# Editing a nanobody against molybdopterin synthase sulfur carrier subunit

The target is the molybdopterin synthase sulfur carrier subunit from a Planctomycetaceae bacterium.

Target sequence: MTVTSTPQISVSVRLFAAARERAGAEVVTVQVPVNSRIADLRIVIGETVPSLKPLAAHLLFAIGTEYATDDAPLPASGEVVAFPPVSGG

Starting nanobody, numbered sequentially along the chain: QVQLVESGGGLVQAGGSLRLACIASGRTSSTFITAWFRQAPGKEREFVAAIRLSGGRTYYGESVKGRFTISRDNAKNTVYLQMNRLKPEDTAVYFCAARTELYIPPFVREGYDFWGQGTQVTVSS

Co-folded model of the target and the binder:
């Protein structure tokens, strides 16, 4: 077994509502391992943007205009939308 | 408040085109985004396209991207949906909707406060 660095991809996360407010930005860019899922992105967002950590567990994600579950693979485009639930934040 | 009236629906053969119009009246200066949603029988209302009335940024549902074009004429308080290369799967009632801000994503139907009555689009095979 050889130790190699795990390849990373950049993901641009467009933020809405309380997520945008807490991050202080409309878009944040995070690095995740290749072959990551939305579940992995959720974790990395909280690690990369500490102000989002309390919210990260509740974020909804979309690829384009389609909601994505935690099991969904990250899009080849590297672009994702994130926001808290509309009725509860 | 804002009233929205859709027009331009009808029957068209697959591969054809239609142009929908959404005409707004009332307190239209408070409107920030206008969108089209559609609802096929037995299905939930689905996001089609949206446009910011200032700056003109557009958003498209994946199933219509590349085939539909949303545009605006602010002087006429009208938003258009040009629908090209229509498929039977595009058959639905098309609703115009409007909202005063972009706090939640434009594809989330719960963000829209004003809705039209809808116009039927039927695409025959």
């Amino acid at each position: 077994m050889t130790v190699t660095s795990t390849p990373q991809i950049s993901v641009s996360v467009r933020l809405f509502a309380a997520a945008r407010e807490r991050a202080g930005a409309e878009v944040v860019t995070v690095q995740v391992p290749v072959n990551s899922r939305i579940a992995d992105l959720r974790i990395v967002i909280g690690e990369t943007v500490p102000s989002l950590k309390p919210l990260a567990a509740h974020l909804l994600f979309a690829i384009g205009t389609e909601y994505a579950t935690d099991d969904a693979p990250l899009p080849a485009s590297g672009e994702v939308v994130a926001f808290p639930p509309v009725s509860g934040g | 408040q804002v009233q929205l009236v859709e027009s331009g629906g009808g029957l068209v053969q697959a591969g054809g085109s239609l142009r929908l119009a959404c005409i707004a009246s009332g307190r239209t200066s408070s409107t920030f985004i206008t969108a089209w949603f559609r609802q096929a029988p037995g299905k939930e209302r689905e996001f089609v396209a949206a446009i910011r009335l200032s700056g003109g940024r557009t958003y498209y549902g994946e199933s219509v991207k590349g085939r539909f074009t949303i545009s605006r004429d602010n002087a006429k308080n009208t938003v258009y949906l040009q629908m090209n290369r229509l498929k039977p799967e595009d058959t639905a009632v098309y609703f115009c909707a409007a909202r005063t801000e972009l706090y939640i994503p434009p594809f989330v139907r719960e963000g829209y406060d004003f809705w039209g009555q809808g116009t039927q689009v039927t695409v025959s095979s």

All structures and outcomes here come from computation, not laboratory measurement.

## Round 1: L102F, P106R, F107Y

Problem: In the binder's CDR3 loop, Leu102 and Pro106 rest against target Phe16, while Phe107 meets target Ala62, Thr65 and Phe83. What happens when they become phenylalanine, arginine and tyrosine?

Solution: Predicted affinity is far lower, and the starting design remains the running best. The variant has no reliable modelled position on the target. Added bulk, charge or polarity could each disturb this largely nonpolar contact, and the round cannot separate them.

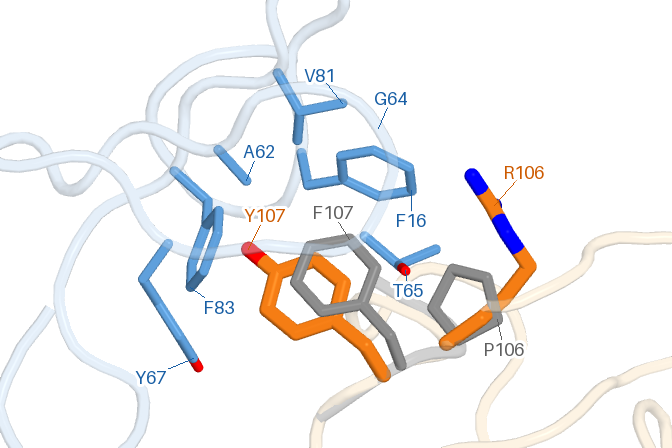
F107Y and P106R are overlaid on the earlier pose near target Phe16, Thr65 and Phe83, with old side chains gray, new ones orange and target residues blue. In every panel, a dashed line is a polar contact in that particular model; the text follows the consensus of the predictions, so the two can differ.

## Round 2: F107H

Problem: Can histidine replace binder Phe107 against target Ala62, Thr65 and Phe83?

Solution: Computed binding goes down sharply, so Phe107 stays. No trustworthy complex emerges. Histidine is aromatic too, but its polar ring nitrogens probably suit this greasy patch poorly.

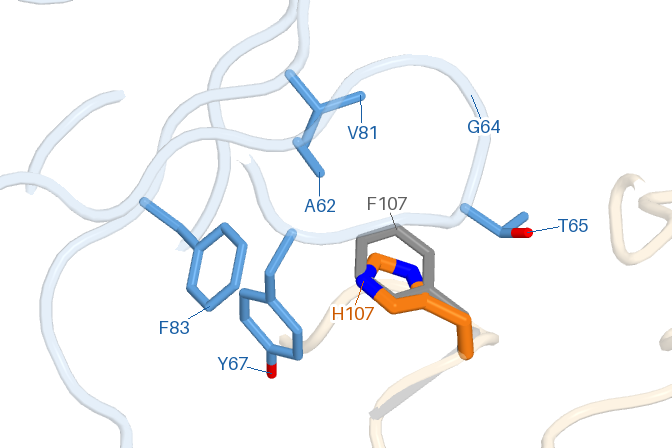
F107H is overlaid on the earlier pose beside target Ala62, Thr65 and Phe83.

## Round 3: F107Y

Problem: How does tyrosine alone fare in place of binder Phe107, which contacts target Ala62, Thr65 and Phe83?

Solution: The variant is predicted to bind far more weakly and is dropped. Its placement is uncertain, but the added hydroxyl may lack room or a hydrogen-bond partner. This edit alone could account for round 1.

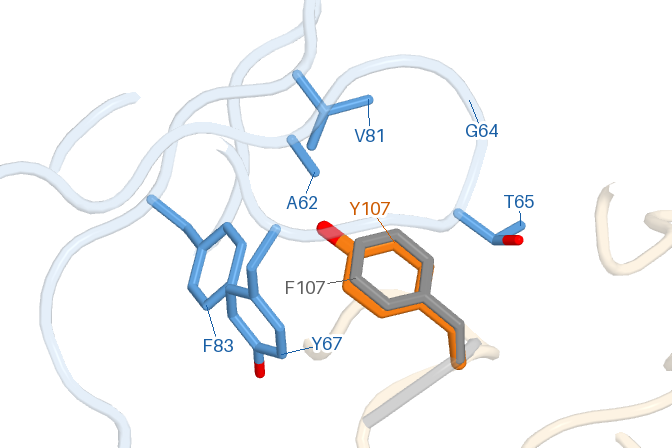
F107Y is overlaid on the earlier pose beside target Ala62, Thr65 and Phe83.

## Round 4: E110V

Problem: Binder Glu110, in CDR3, only grazes target Val86. What does a nonpolar valine do here?

Solution: It is predicted to impair binding severely, and Glu110 is retained. No dependable binding arrangement is found. So faint an original contact does not explain the loss; glutamate may help shape the loop.

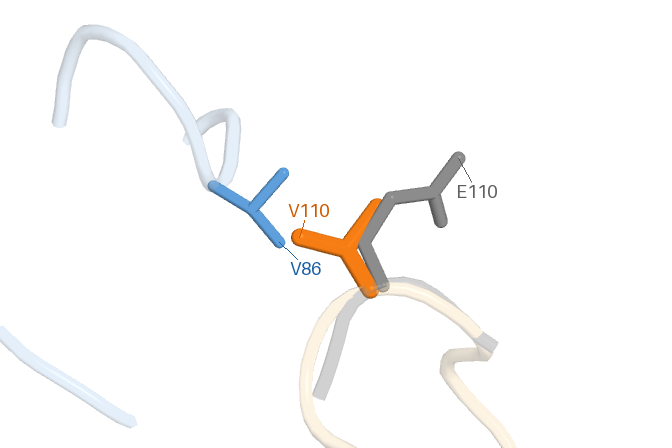
E110V is overlaid on the earlier pose near target Val86.

## Round 5: R57T

Problem: Binder Arg57, in CDR2, lies close to target Arg14, which is also positively charged. What follows from a short, neutral threonine?

Solution: Predicted affinity is higher, and R57T enters the running best. Thr57 makes no lasting target contact, while binder Pro105 gains one with target Val81. The likely benefit is relief of charge repulsion.

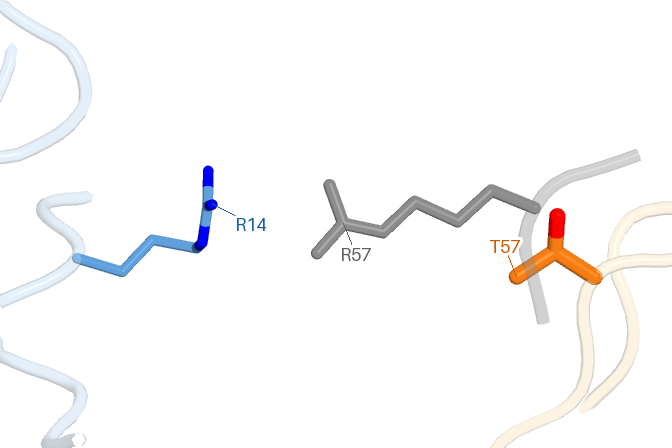
R57T is shown near target Arg14.

## Round 6: P105F

Problem: Binder Pro105, in CDR3, nestles against target Phe16, Val81 and Phe83. How does phenylalanine compare?

Solution: Computed binding falls steeply, so Pro105 stays. The variant cannot be placed with confidence. Proline is compact and restricts the backbone, and a large ring probably sacrifices both fit and loop shape.

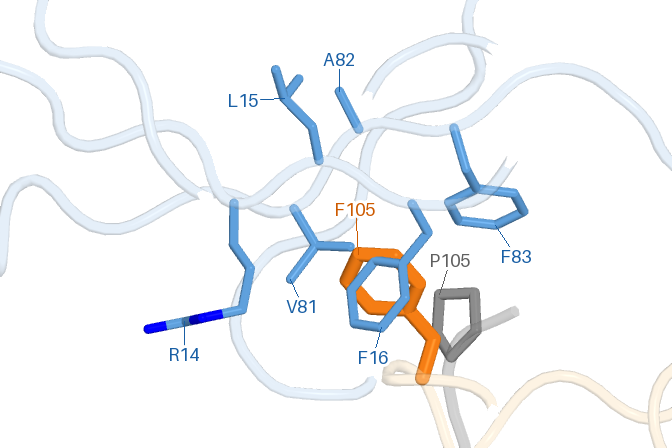
P105F is overlaid on the earlier pose among target Phe16, Val81 and Phe83.

## Round 7: I104Y

Problem: Binder Ile104, in CDR3, touches target Val86. What changes with tyrosine?

Solution: The design is predicted to bind much more tightly and becomes the running best, now carrying R57T and I104Y. Tyr104 keeps the Val86 contact and also reaches target Ala17 and Phe83. Neighbouring binder Tyr103 gains a hydrogen bond to the backbone of target Ala18. The broad ring appears to cover surface that isoleucine cannot reach.

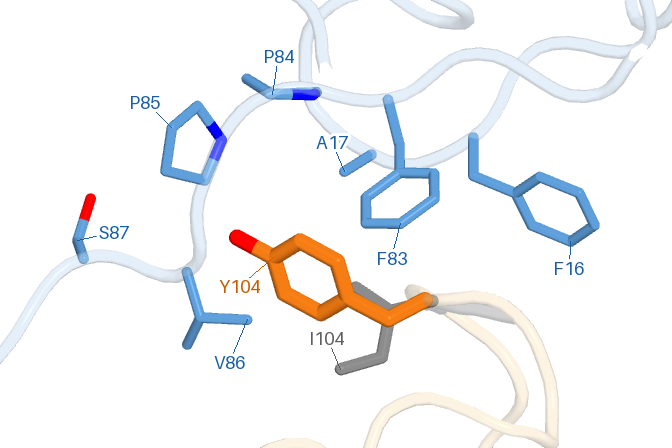
I104Y is shown with target Ala17, Phe83 and Val86.

## Round 8: F107Y

Problem: In the running best, binder Phe107 contacts target Tyr67 as well as Ala62, Thr65 and Phe83. What does tyrosine do in this setting?

Solution: Predicted affinity is again far lower, and the edit is discarded. Tyr107 still meets target Ala62 and Thr65 but loses Tyr67 and Phe83. Accommodating the hydroxyl plausibly shifts the ring away from those aromatic partners.

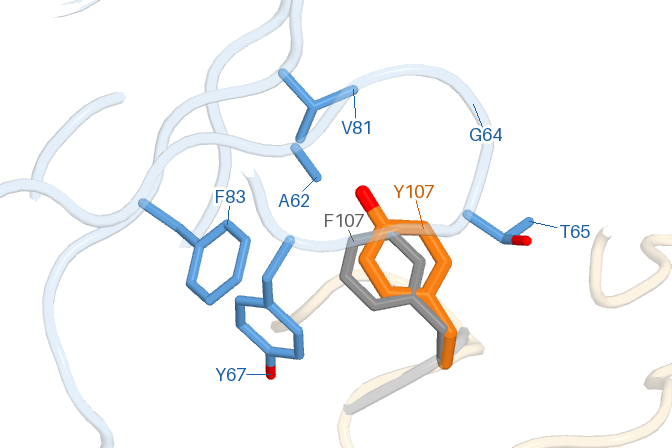
F107Y is shown with target Ala62, Thr65, Tyr67 and Phe83.

## Round 9: P105N

Problem: Can a small, polar asparagine stand in for binder Pro105 against target Phe16, Val81 and Phe83?

Solution: The edit is predicted to impair binding greatly, leaving the running best unchanged. The modelled complex is unreliable. Since both small and large replacements fare badly, proline's rigidity and snug nonpolar fit probably matter more than size alone.

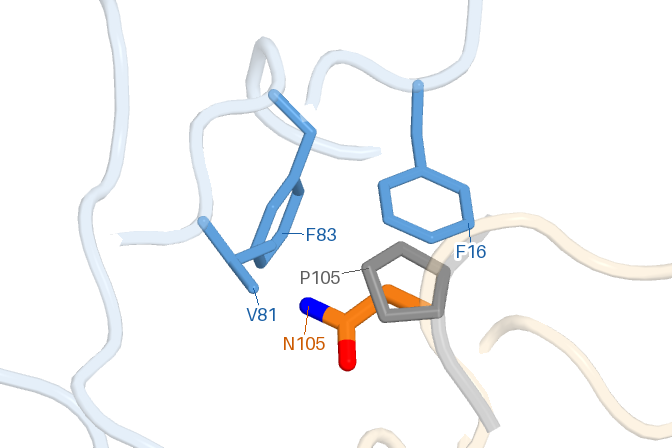
P105N is overlaid on the earlier pose among target Phe16, Val81 and Phe83.

## Round 10: T31I, P106V, F107M

Problem: Binder Thr31, in CDR1, and Pro106 have no persistent target contact in the running best. Phe107 lies against target Ala62, Thr65, Tyr67 and Phe83. What do isoleucine, valine and methionine bring at these respective positions?

Solution: Computed binding goes up, and all three edits are carried forward. Ile31 makes no stable contact, Val106 brushes target Thr65, and Met107 keeps the phenylalanine's partners. Binder Tyr104 loses its contact with target Phe83. Flexible, nonpolar methionine may mould well to the patch, but no single edit can be credited.

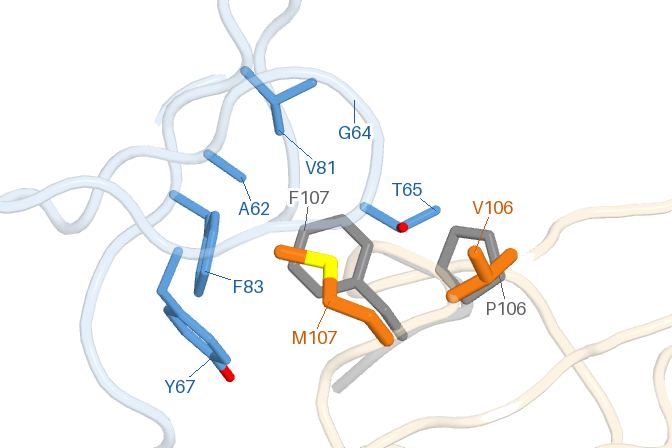
F107M and P106V are shown near target Ala62, Thr65, Tyr67 and Phe83.

## Round 11: V106D

Problem: Binder Val106 makes only glancing contact with target Thr65. What is the effect of aspartate?

Solution: The variant is predicted to bind much more weakly, so Val106 stays. No convincing placement emerges. The light contact does not explain this, though a charge beside the nonpolar interface could be costly to shield from water.

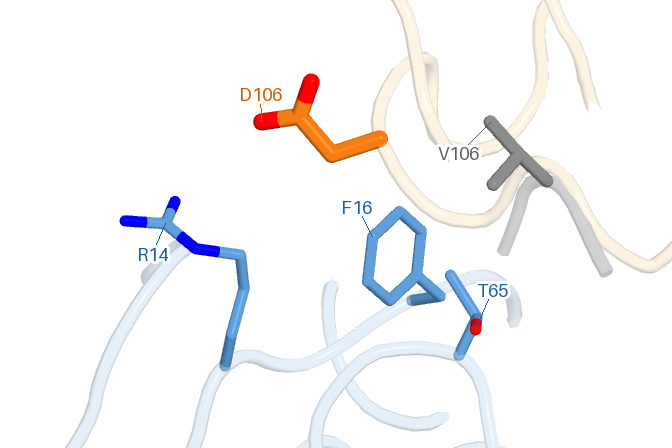
V106D is overlaid on the earlier pose near target Arg14, Phe16 and Thr65.

## Round 12: Y103D

Problem: Binder Tyr103, in CDR3, lies against target Ala17 and helical Glu21. It hydrogen-bonds to Glu21 and forms a backbone-to-backbone hydrogen bond with Ala17. How does aspartate compare?

Solution: Predicted affinity is lower, and Tyr103 is kept. Asp103 preserves the backbone bond but loses the packing and the bond to Glu21, although binder Tyr104 regains target Phe83. A short acid seems a poor substitute beside a target glutamate.

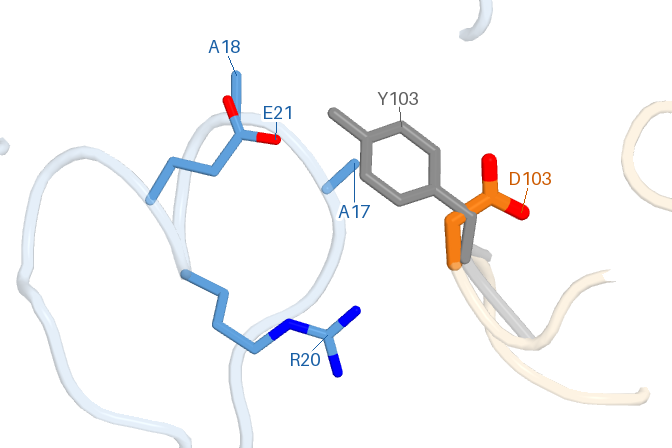
Y103D is shown with target Ala17, Arg20 and Glu21.

## Round 13: Y103F

Problem: What happens if binder Tyr103 keeps its ring, which contacts target Ala17 and Glu21, but gives up its hydroxyl?

Solution: Computed binding goes down, and the edit is set aside. Phe103 retains the packing and backbone bond with target Ala17, and binder Tyr104 again reaches target Phe83. All contact between position 103 and target Glu21 disappears, suggesting that the hydroxyl secures that interaction.

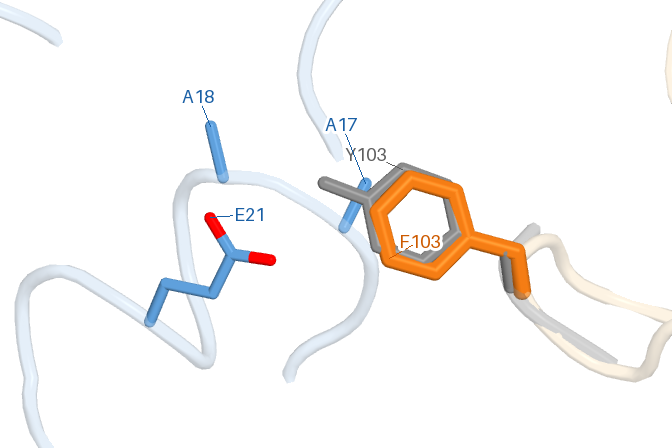
Y103F is shown with target Ala17, Ala18 and Glu21.

## Round 14: Y103K, Y104L, P105F

Problem: Binder Tyr103 engages target Ala17 and Glu21, Tyr104 touches target Ala17 and Val86, and Pro105 meets target Phe16, Val81 and Phe83. How do lysine, leucine and phenylalanine fare together?

Solution: They are predicted to impair binding heavily, and none is kept. The variant has no credible modelled position. Lysine could in principle pair with target Glu21, but P105F is already damaging alone in round 6, so the other edits cannot be judged.

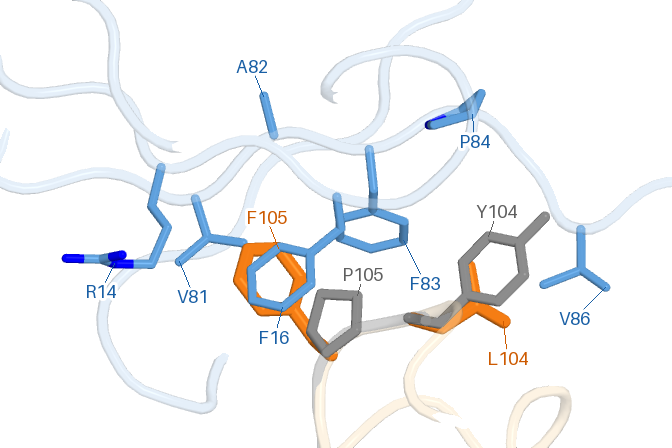
P105F and Y104L are overlaid on the earlier pose near target Phe16, Val81, Phe83 and Val86.

## Round 15: Y103D, Y104I, E110Q

Problem: Binder Tyr103 bonds to target Ala17 and Glu21, Tyr104 covers target Ala17 and Val86, and Glu110 now rests on Val86 too. What results from aspartate, isoleucine and glutamine?

Solution: Predicted affinity is much lower, so the running best stands. Asp103 hydrogen-bonds to the backbone of target Ala17 and forms a salt bridge with target Arg20, but sits near the like-charged Glu21. Ile104 touches only Val86, and Gln110 keeps its Val86 contact. Losing both tyrosines probably outweighs the salt bridge, consistent with rounds 7 and 12; the effect of E110Q is unresolved.

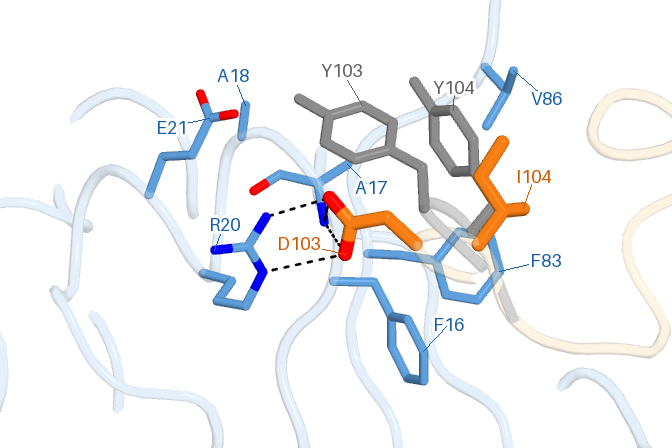
Y103D and Y104I are shown with target Ala17, Arg20, Glu21 and Val86.

## Round 16: Y103L

Problem: Can nonpolar leucine take over from binder Tyr103 against target Ala17 and Glu21?

Solution: The variant is predicted to bind more weakly and is not adopted. Only the backbone bond to Ala17 survives. Like aspartate and phenylalanine, leucine loses the hydrogen bond to Glu21, a likely common cause.

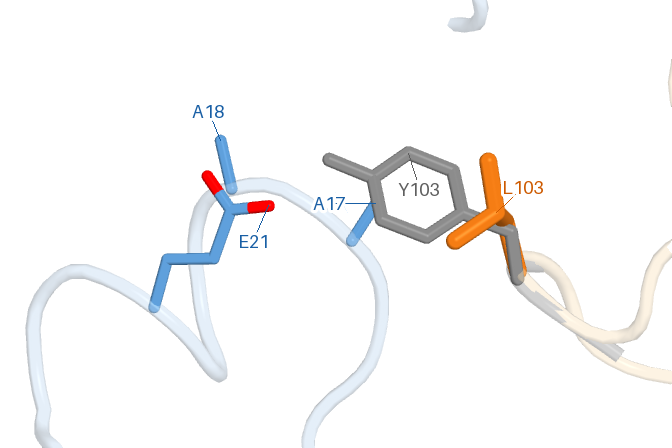
Y103L is shown with target Ala17, Ala18 and Glu21.

## The final design

The overall best comes from round 10 and carries T31I, R57T, I104Y, P106V and F107M. It has a confidently modelled interface and is predicted to bind far more tightly than the start.

Final sequence: QVQLVESGGGLVQAGGSLRLACIASGRTSSIFITAWFRQAPGKEREFVAAIRLSGGTTYYGESVKGRFTISRDNAKNTVYLQMNRLKPEDTAVYFCAARTELYYPVMVREGYDFWGQGTQVTVSS

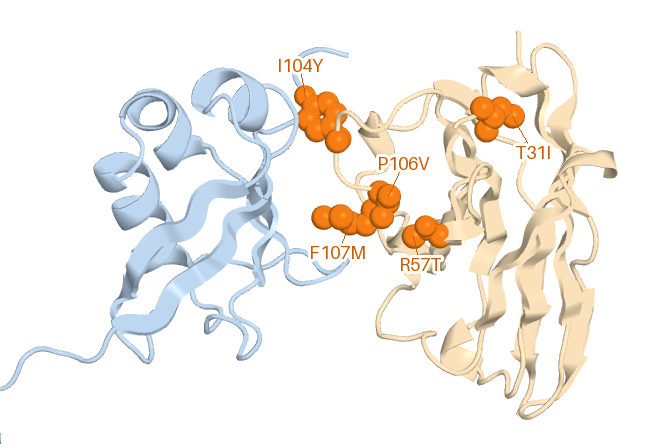
The final complex shows the target in pale blue, the binder in pale orange and side chains that differ from the start as orange spheres.

## What this target wants from a binder

The predictions favor a CDR3 that covers the target's nonpolar surface around Phe16, Val81 and Phe83. Binder Pro105 supplies a compact, rigid centre, flanked by Leu102 on target Phe16 and Val108 on target Phe83. Position 107 suits a nonpolar methionine or phenylalanine against target Ala62, Thr65, Tyr67 and Phe83.

Tyrosine is favored at binder position 103, for its hydrogen bond to target Glu21, and at 104, for its reach across target Ala17 and Val86. Binder Glu110 also meets Val86. The framework adds contacts untested by these edits: binder Phe47 and Tyr60 with target Thr65, and binder Glu62 with target Glu66.

The predictions argue against tyrosine or histidine at binder position 107, replacing Pro105 or Tyr103, aspartate at 106 and valine at 110. Near target Arg14, they favor a neutral side chain over a positive one at binder position 57.